Student: The target is the mitochondrial J-type co-chaperone jac1 from Schizosaccharomyces pombe: FHSSSCQSEAKNFYKQFEGDISDPPPKGPFDIDLGALKSSYLRKMKTLHPDVAQGKDAALAQRDSAELSKAYNTLKAPLTRAEYILQLQGINPVSEDISNSDPEFLMEIMDVHENISASRDSPEKLLQLSQENQGRKVQEINEIRKAMESSNWDSALLYVNRLRYWNTIDKILHDL

The starting nanobody is: EVQLVESGGGLVQPGGSLTLSCAASGFTFSSNHLAWYRQAPGKKRELVAGITSGGSTVYMDSVKGRFTISRDNAKNSVYLQMNSLRAEDTAVYYCATRTWGSYTYMDVWGQGTLVTVSS

Predicted structure:
């Protein structure tokens, strides 16, 4: 069986960095060597930049550099990487909101929002909330790694949805 | 030290009511969210109801409309009013809280109080 997204040369972001990073789960690990990914991105971008392109291929180089940038930005972050891997498996990464079926998670989300609101005038408390949220993100990323490396795609989707909530919380705390 | 002490469990007939109480000490109660969990024999511990520091509440689906969680910050207490009790509500009920700065959602637990619903 094939996913149509797995057959698309332009849409397989891992193939943009073939030879420099491992295959995605289930064949390879969820984690990416981010140094290797960044080095590969910068080297390939250098040859595709419009200023160094020759002749009539400048427009093609600009399109290819945009595609490479999209692949890099997707793979470098755990949430977008995980969403992309789910897409490769034919799974919609934005499925039904699981907070409505998990009251414990819903309560945790509500408590964090209330604590942020109550702490708006305290930089020390806001820093502590941000540190707590980083811990939550690490926990979800660990569960995503476990699920994907054991091909437990239902569990992977669950923890991707949870991580998405914590990333939203991060943005709220950063923008304060 | 942070302590949670549950009380109010007992034997009750189906359709009956119980009120569980949880007395808290050793922390700033008004800044903590609290929850009631339960564990039936051979089952995983599950959230029953929770109340945030700001008073927002959540309930598991099977208890909505029958159970009410509340808190009294002056008495450092949280309560679970259980109405229309059913046999499947039989479990040990635990009070739990998340302390400030913890990455673990619930990191302090009481010893539990047994609720038995039997005809």
């Amino acid at each position: 069986f094939h996913s149509s997204s797995c057959q698309s040369e332009a849409k397989n972001f891992y193939k943009q960095f073939e030879g420099d990073i491992s295959d995605p789960p289930p064949k390879g690990p969820f984690d990416i060597d981010l140094g290797a990914l960044k080095s590969s991105y910068l080297r390939k971008m250098k040859t595709l930049h419009p200023d160094v392109a020759q002749g009539k291929d400048a427009a093609l180089a600009q399109r290819d550099s945009a595609e490479l940038s999209k692949a890099y930005n997707t793979l470098k972050a755990p949430l977008t990487r995980a969403e992309y891997i789910l897409q490769l498996q034919g799974i919609n990464p934005v499925s039904e909101d699981i907070s409505n079926s998990d009251p414990e998670f819903l309560m945790e989300i509500m408590d964090v929002h209330e604590n942020i609101s109550a702490s708006r005038d305290s930089p020390e408390k806001l820093l502590q909330l941000s540190q707590e949220n980083q811990g939550r993100k690490v926990q979800e990323i660990n569960e995503i790694r476990k699920a994907m490396e054991s091909s437990n795609w239902d569990s992977a989707l669950l923890y991707v949805n949870r991580l998405r909530y914590w990333n939203t919380i991060d943005k709220i705390l950063h923008d304060l | 030290e942070v302590q949670l002490v549950e009380s109010g469990g007992g034997l009750v007939q189906p359709g009956g009511s119980l009120t569980l109480s949880c007395a808290a000490s050793g922390f700033t109660f008004s800044s903590n969210h609290l929850a009631w969990y339960r564990q039936a024999p051979g089952k995983k511990r599950e959230l029953v109801a929770g109340i945030t520091s700001g008073g927002s509440t959540v309930y598991m689906d099977s208890v909505k409309g029958r159970f009410t969680i509340s808190r009294d910050n002056a008495k450092n207490s949280v309560y679970l009013q259980m109405n229309s009790l059913r046999a499947e509500d039989t479990a040990v009920y635990y009070c739990a809280t998340r302390t400030w700065g913890s990455y673990t959602y619930m990191d302090v637990w009481g010893q539990g109080t047994l609720v038995t619903v039997s005809s």

Where do they meet?

Tutor: On a helical surface. Numbering each chain sequentially, binder H33 and V58 lie against target M107, CDR2 hydrogen-bonds to target E114, and framework Y37 and L47 meet target E104. All structures and outcomes here are computed rather than measured. Each mutant builds on the baseline, the best design so far.

Student: Would V58→N be expected to raise or lower binding?

Tutor: Lower it sharply, most likely. In CDR2, V58 rests against target L106, M107 and M110, and the mutant has no reliable pose. A polar amide probably suits this greasy patch poorly.

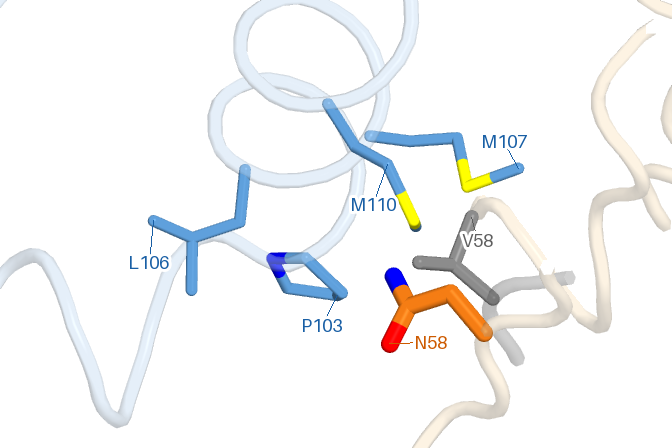
V58→N, with the old side chain gray, the new one orange, and target P103, L106, M107 and M110 blue. The close-ups each come from a single predicted structure, whose polar contacts are dashed; the discussion ignores those that don't recur across predictions.

Student: Is R98→S predicted to be worse at binding than the baseline?

Tutor: Yes, far worse. This CDR3 arginine only grazes target D111, yet the mutant cannot be placed confidently. That contact doesn't explain the loss, though positive charge may matter on so acidic a surface.

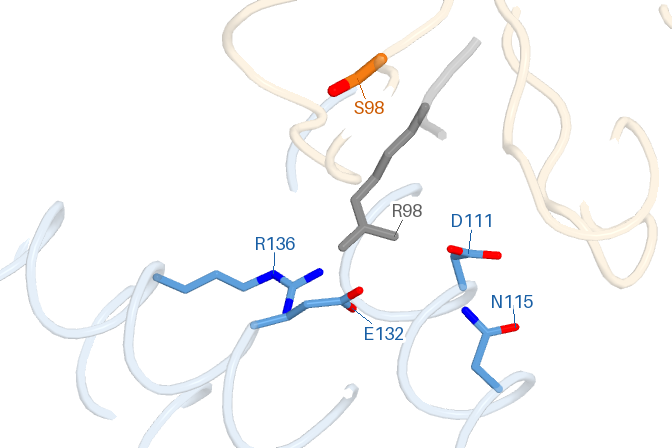
R98→S with target D111, N115, E132 and R136.

Student: Does H33→V represent an improvement?

Tutor: Yes, a predicted improvement, and it becomes the baseline. This CDR1 position loses its hydrogen bond to target D111 but still lies against D111 and M107, suggesting that nonpolar contact matters more here. Binder V58 also gains target P103, while binder T52 stops packing against target E114.

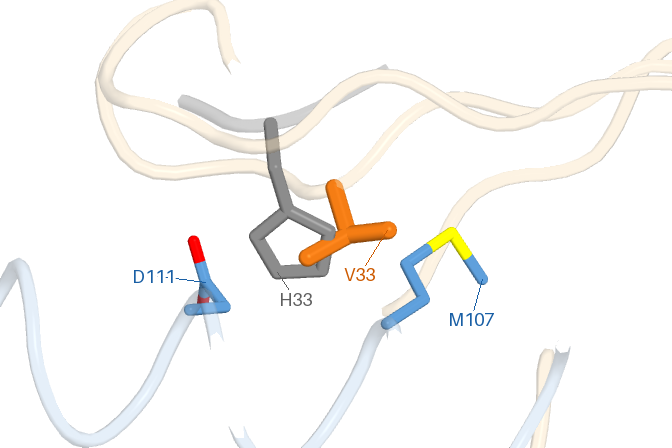
H33→V with target M107 and D111.

Student: Is G50→L/T52→K/T104→K expected to bind more tightly than the baseline?

Tutor: No, far less tightly in the prediction, with no convincing pose. In CDR2, G50 skims target M107, so leucine may crowd it, and T52 hydrogen-bonds to target E114. In CDR3, T104 bonds to target Q139. Lysines could disrupt both, but no single replacement can be blamed.

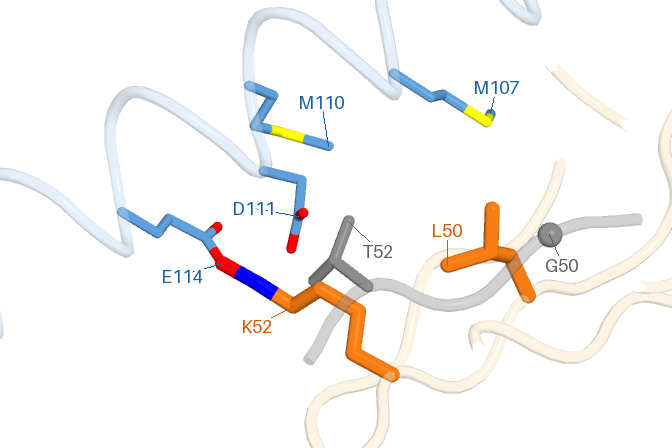
G50→L/T52→K with target M107, M110, D111 and E114.

Student: Should Y103→H go into affinity maturation?

Tutor: It's optional; predicted binding seems unaffected, and the baseline stays. The CDR3 tyrosine lies along target E132, G135, R136 and Q139, whereas histidine only brushes E108 and Q139. Binder G101 and S102 take over several of those contacts, perhaps compensating.

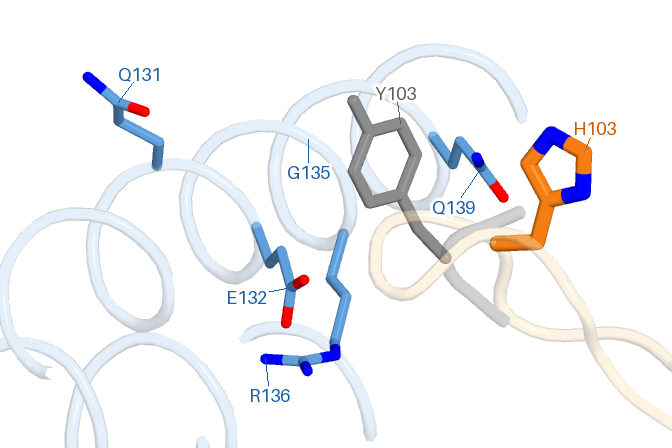
Y103→H with target Q131, E132, G135, R136 and Q139.

Student: Would V33→M be expected to raise or lower binding?

Tutor: Neither, most likely, so valine stays. Methionine keeps target M107 and trades D111 for E108, while binder L47 and V58 lose some contact. The position seems to accept a longer nonpolar chain.

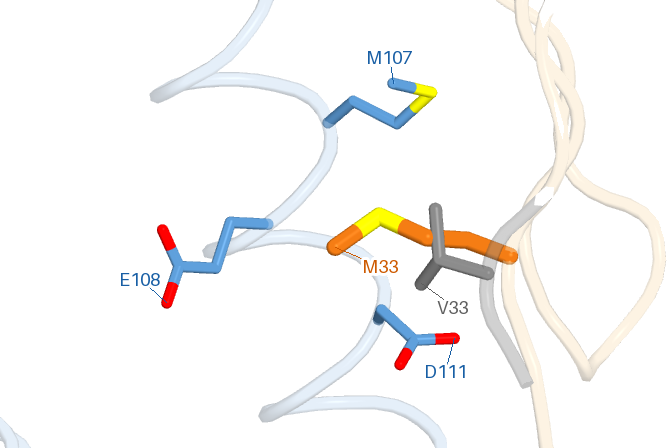
V33→M with target M107, E108 and D111.

Student: Is S31→R/S102→K worse than the baseline?

Tutor: No, they're predicted to be comparable, so the pair isn't kept. Neither serine has a lasting contact. In CDR1, R31 hydrogen-bonds to target N115 but approaches the target's positive K125, effects that may cancel. In CDR3, K102 scarcely reaches target Q139.

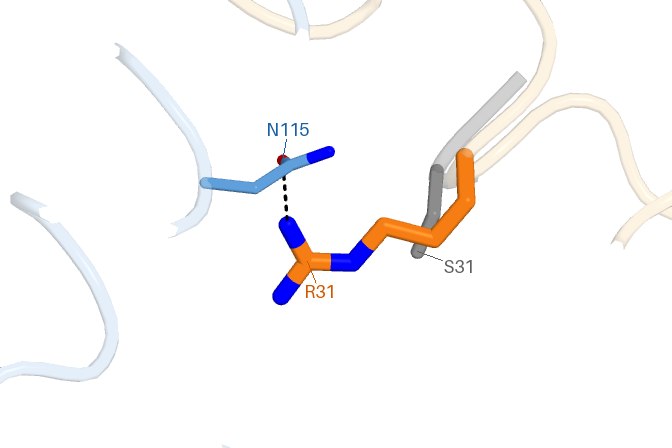
S31→R with target N115.

Student: Does T99→V/S102→K improve predicted binding?

Tutor: Yes, and both enter the baseline. Position 99 in CDR3 has no persistent target contact before or after. Binder K102 and Y103 now meet target Q131, W100 gains target R136, and binder R98 no longer sits near that like charge. The loop may settle differently, though neither replacement earns sole credit.

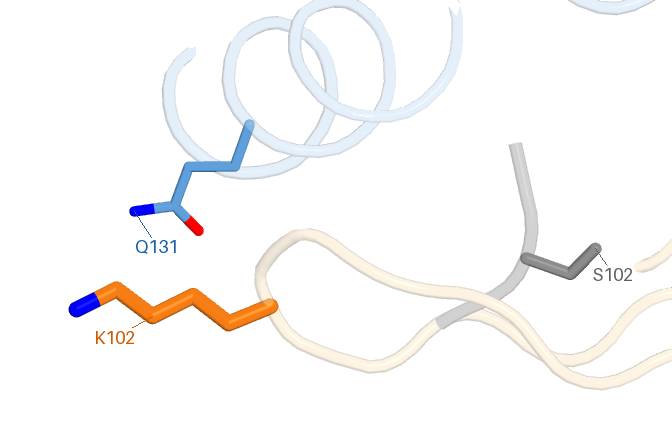
S102→K with target Q131, the old binder overlaid on the new pose.

Student: Is V33→M/M106→F predicted to bind more tightly?

Tutor: No, it's expected to bind slightly less tightly. Binder M33 keeps target M107 and D111, and F106 in CDR3 adds contact with M107. However, binder W100 and K102 lose contacts, and R98 again nears target R136, which may outweigh the gain.

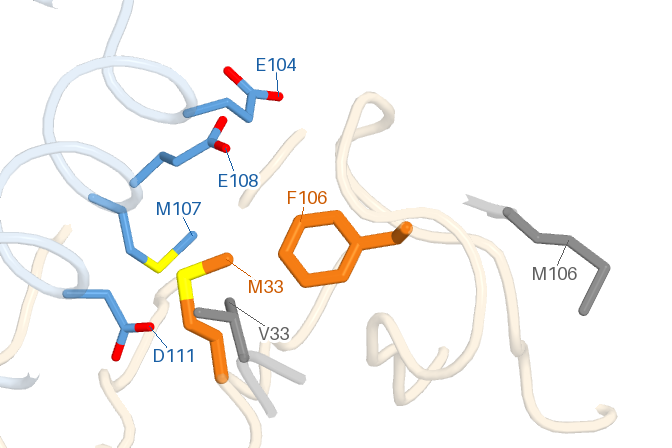
V33→M/M106→F with target E104, M107, E108 and D111.

Student: Should V33→Y/G101→S go into affinity maturation?

Tutor: Yes; it seems to boost predicted binding and becomes the baseline. Tyrosine covers target M107 and D111, as valine does. Binder S101, like glycine, has no regular partner, but new backbone hydrogen bonds link binder K102 to target E132 and binder S31 to target N115, while V58 loses target M110. The broader ring, a stiffer CDR3, or both could be responsible.

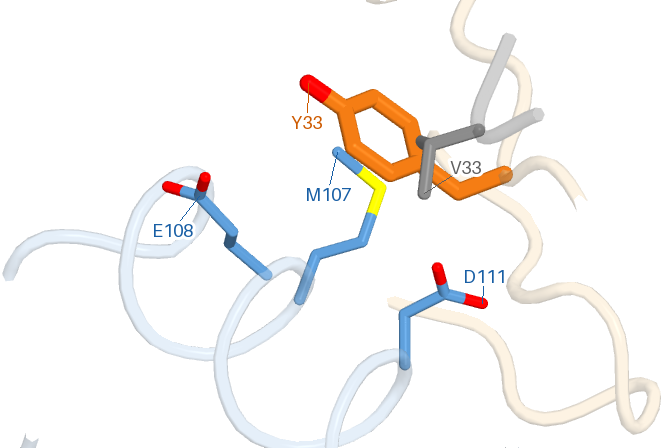
V33→Y with target M107, E108 and D111.

Student: Would Y33→K/T52→A/S56→H be expected to raise or lower binding?

Tutor: Lower it, most likely. Lysine meets target E108 and D111 but gives up M107. Alanine loses target M110 and the hydrogen bond to E114, while histidine, also in CDR2, keeps serine's bond to E114 and reaches M110. The losses at 33 and 52 are plausible causes, though neither is isolated.

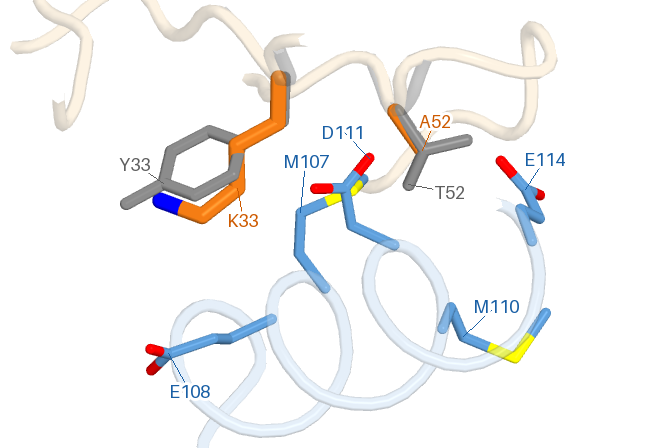
Y33→K/T52→A with target M107, E108, M110, D111 and E114.

Student: Is S101→G/D107→H expected to be worse at binding?

Tutor: Yes, it's modelled as worse. Neither original CDR3 residue holds the target, and histidine only grazes target E104. The backbone bond between binder K102 and target E132 disappears. Glycine may loosen the loop, but histidine could also disturb it.

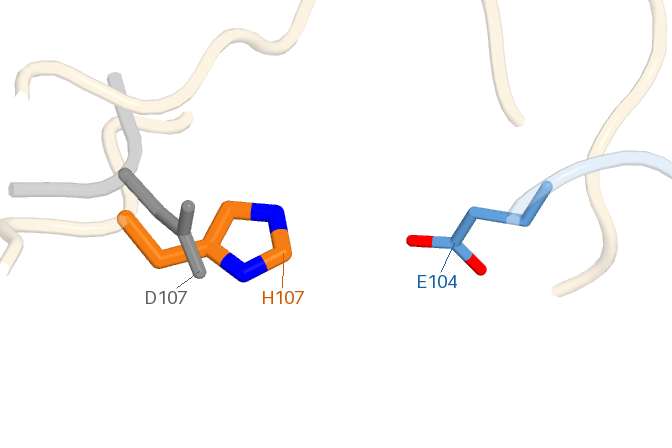
D107→H with target E104.

Student: Is S31→Y/Y103→H an improvement?

Tutor: No; computed binding is neither better nor worse, and the baseline stands. Binder Y31 retains the backbone bond to target N115 and adds contact with K125. Binder H103 loses target Q134 but hydrogen-bonds to the backbone of Q131. These may be even trades.

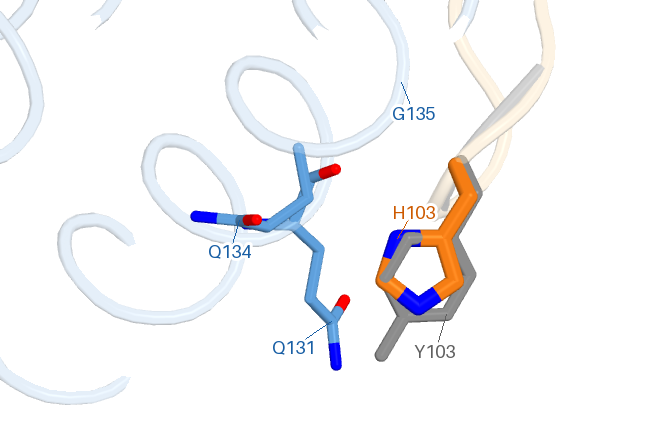
Y103→H with target Q131, Q134 and G135.

Student: Is N32→R/T104→G expected to bind more tightly?

Tutor: No, about as tightly by prediction, so it isn't kept. In CDR1, N32 only brushes target D111, whereas arginine forms a salt bridge with E132. Binder G104 skims target G135, and W100 gains contacts. Perhaps offsetting this, binder R98 loses its salt bridge to target E108, and K102 its backbone bond to target E132.

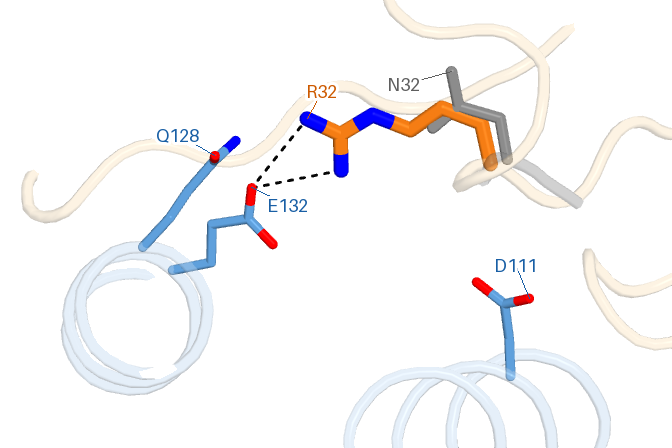
N32→R with target D111, Q128 and E132.

Student: Which design comes out best?

Tutor: The one carrying H33→Y/T99→V/G101→S/S102→K: EVQLVESGGGLVQPGGSLTLSCAASGFTFSSNYLAWYRQAPGKKRELVAGITSGGSTVYMDSVKGRFTISRDNAKNSVYLQMNSLRAEDTAVYYCATRVWSKYTYMDVWGQGTLVTVSS

It is predicted to bind far better than the start, with moderate confidence in its interface.

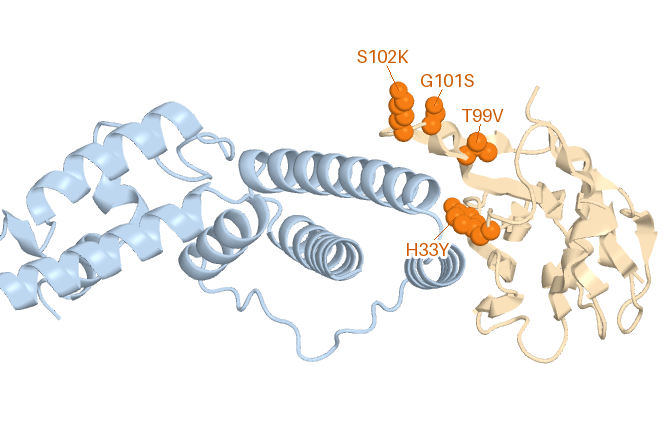
The final complex, with the target pale blue, the binder pale orange, and side chains differing from the start as orange spheres.

Student: So what does this target want from a binder?

Tutor: The predictions favor nonpolar cover for target M107, ringed by polar partners for the acidic residues. On the binder, that means valine at 58 and a hydrophobic side chain or tyrosine at 33. The hydroxyls of T52 and S56 serve target E114, S53 serves target D111 and N115, and Y37 serves target E104. Arginine is favored at 98, opposite target E108.

In CDR3, W100, K102, Y103 and Y105 cover the target helix from Q131 to Q139, possibly supported by binder V99 and S101, while positions 31 and 103 tolerate change. The predictions argue against asparagine at 58 and serine at 98 and, less certainly because they come in combinations, bulk at 50, lysine at 33 and giving up threonine at 52.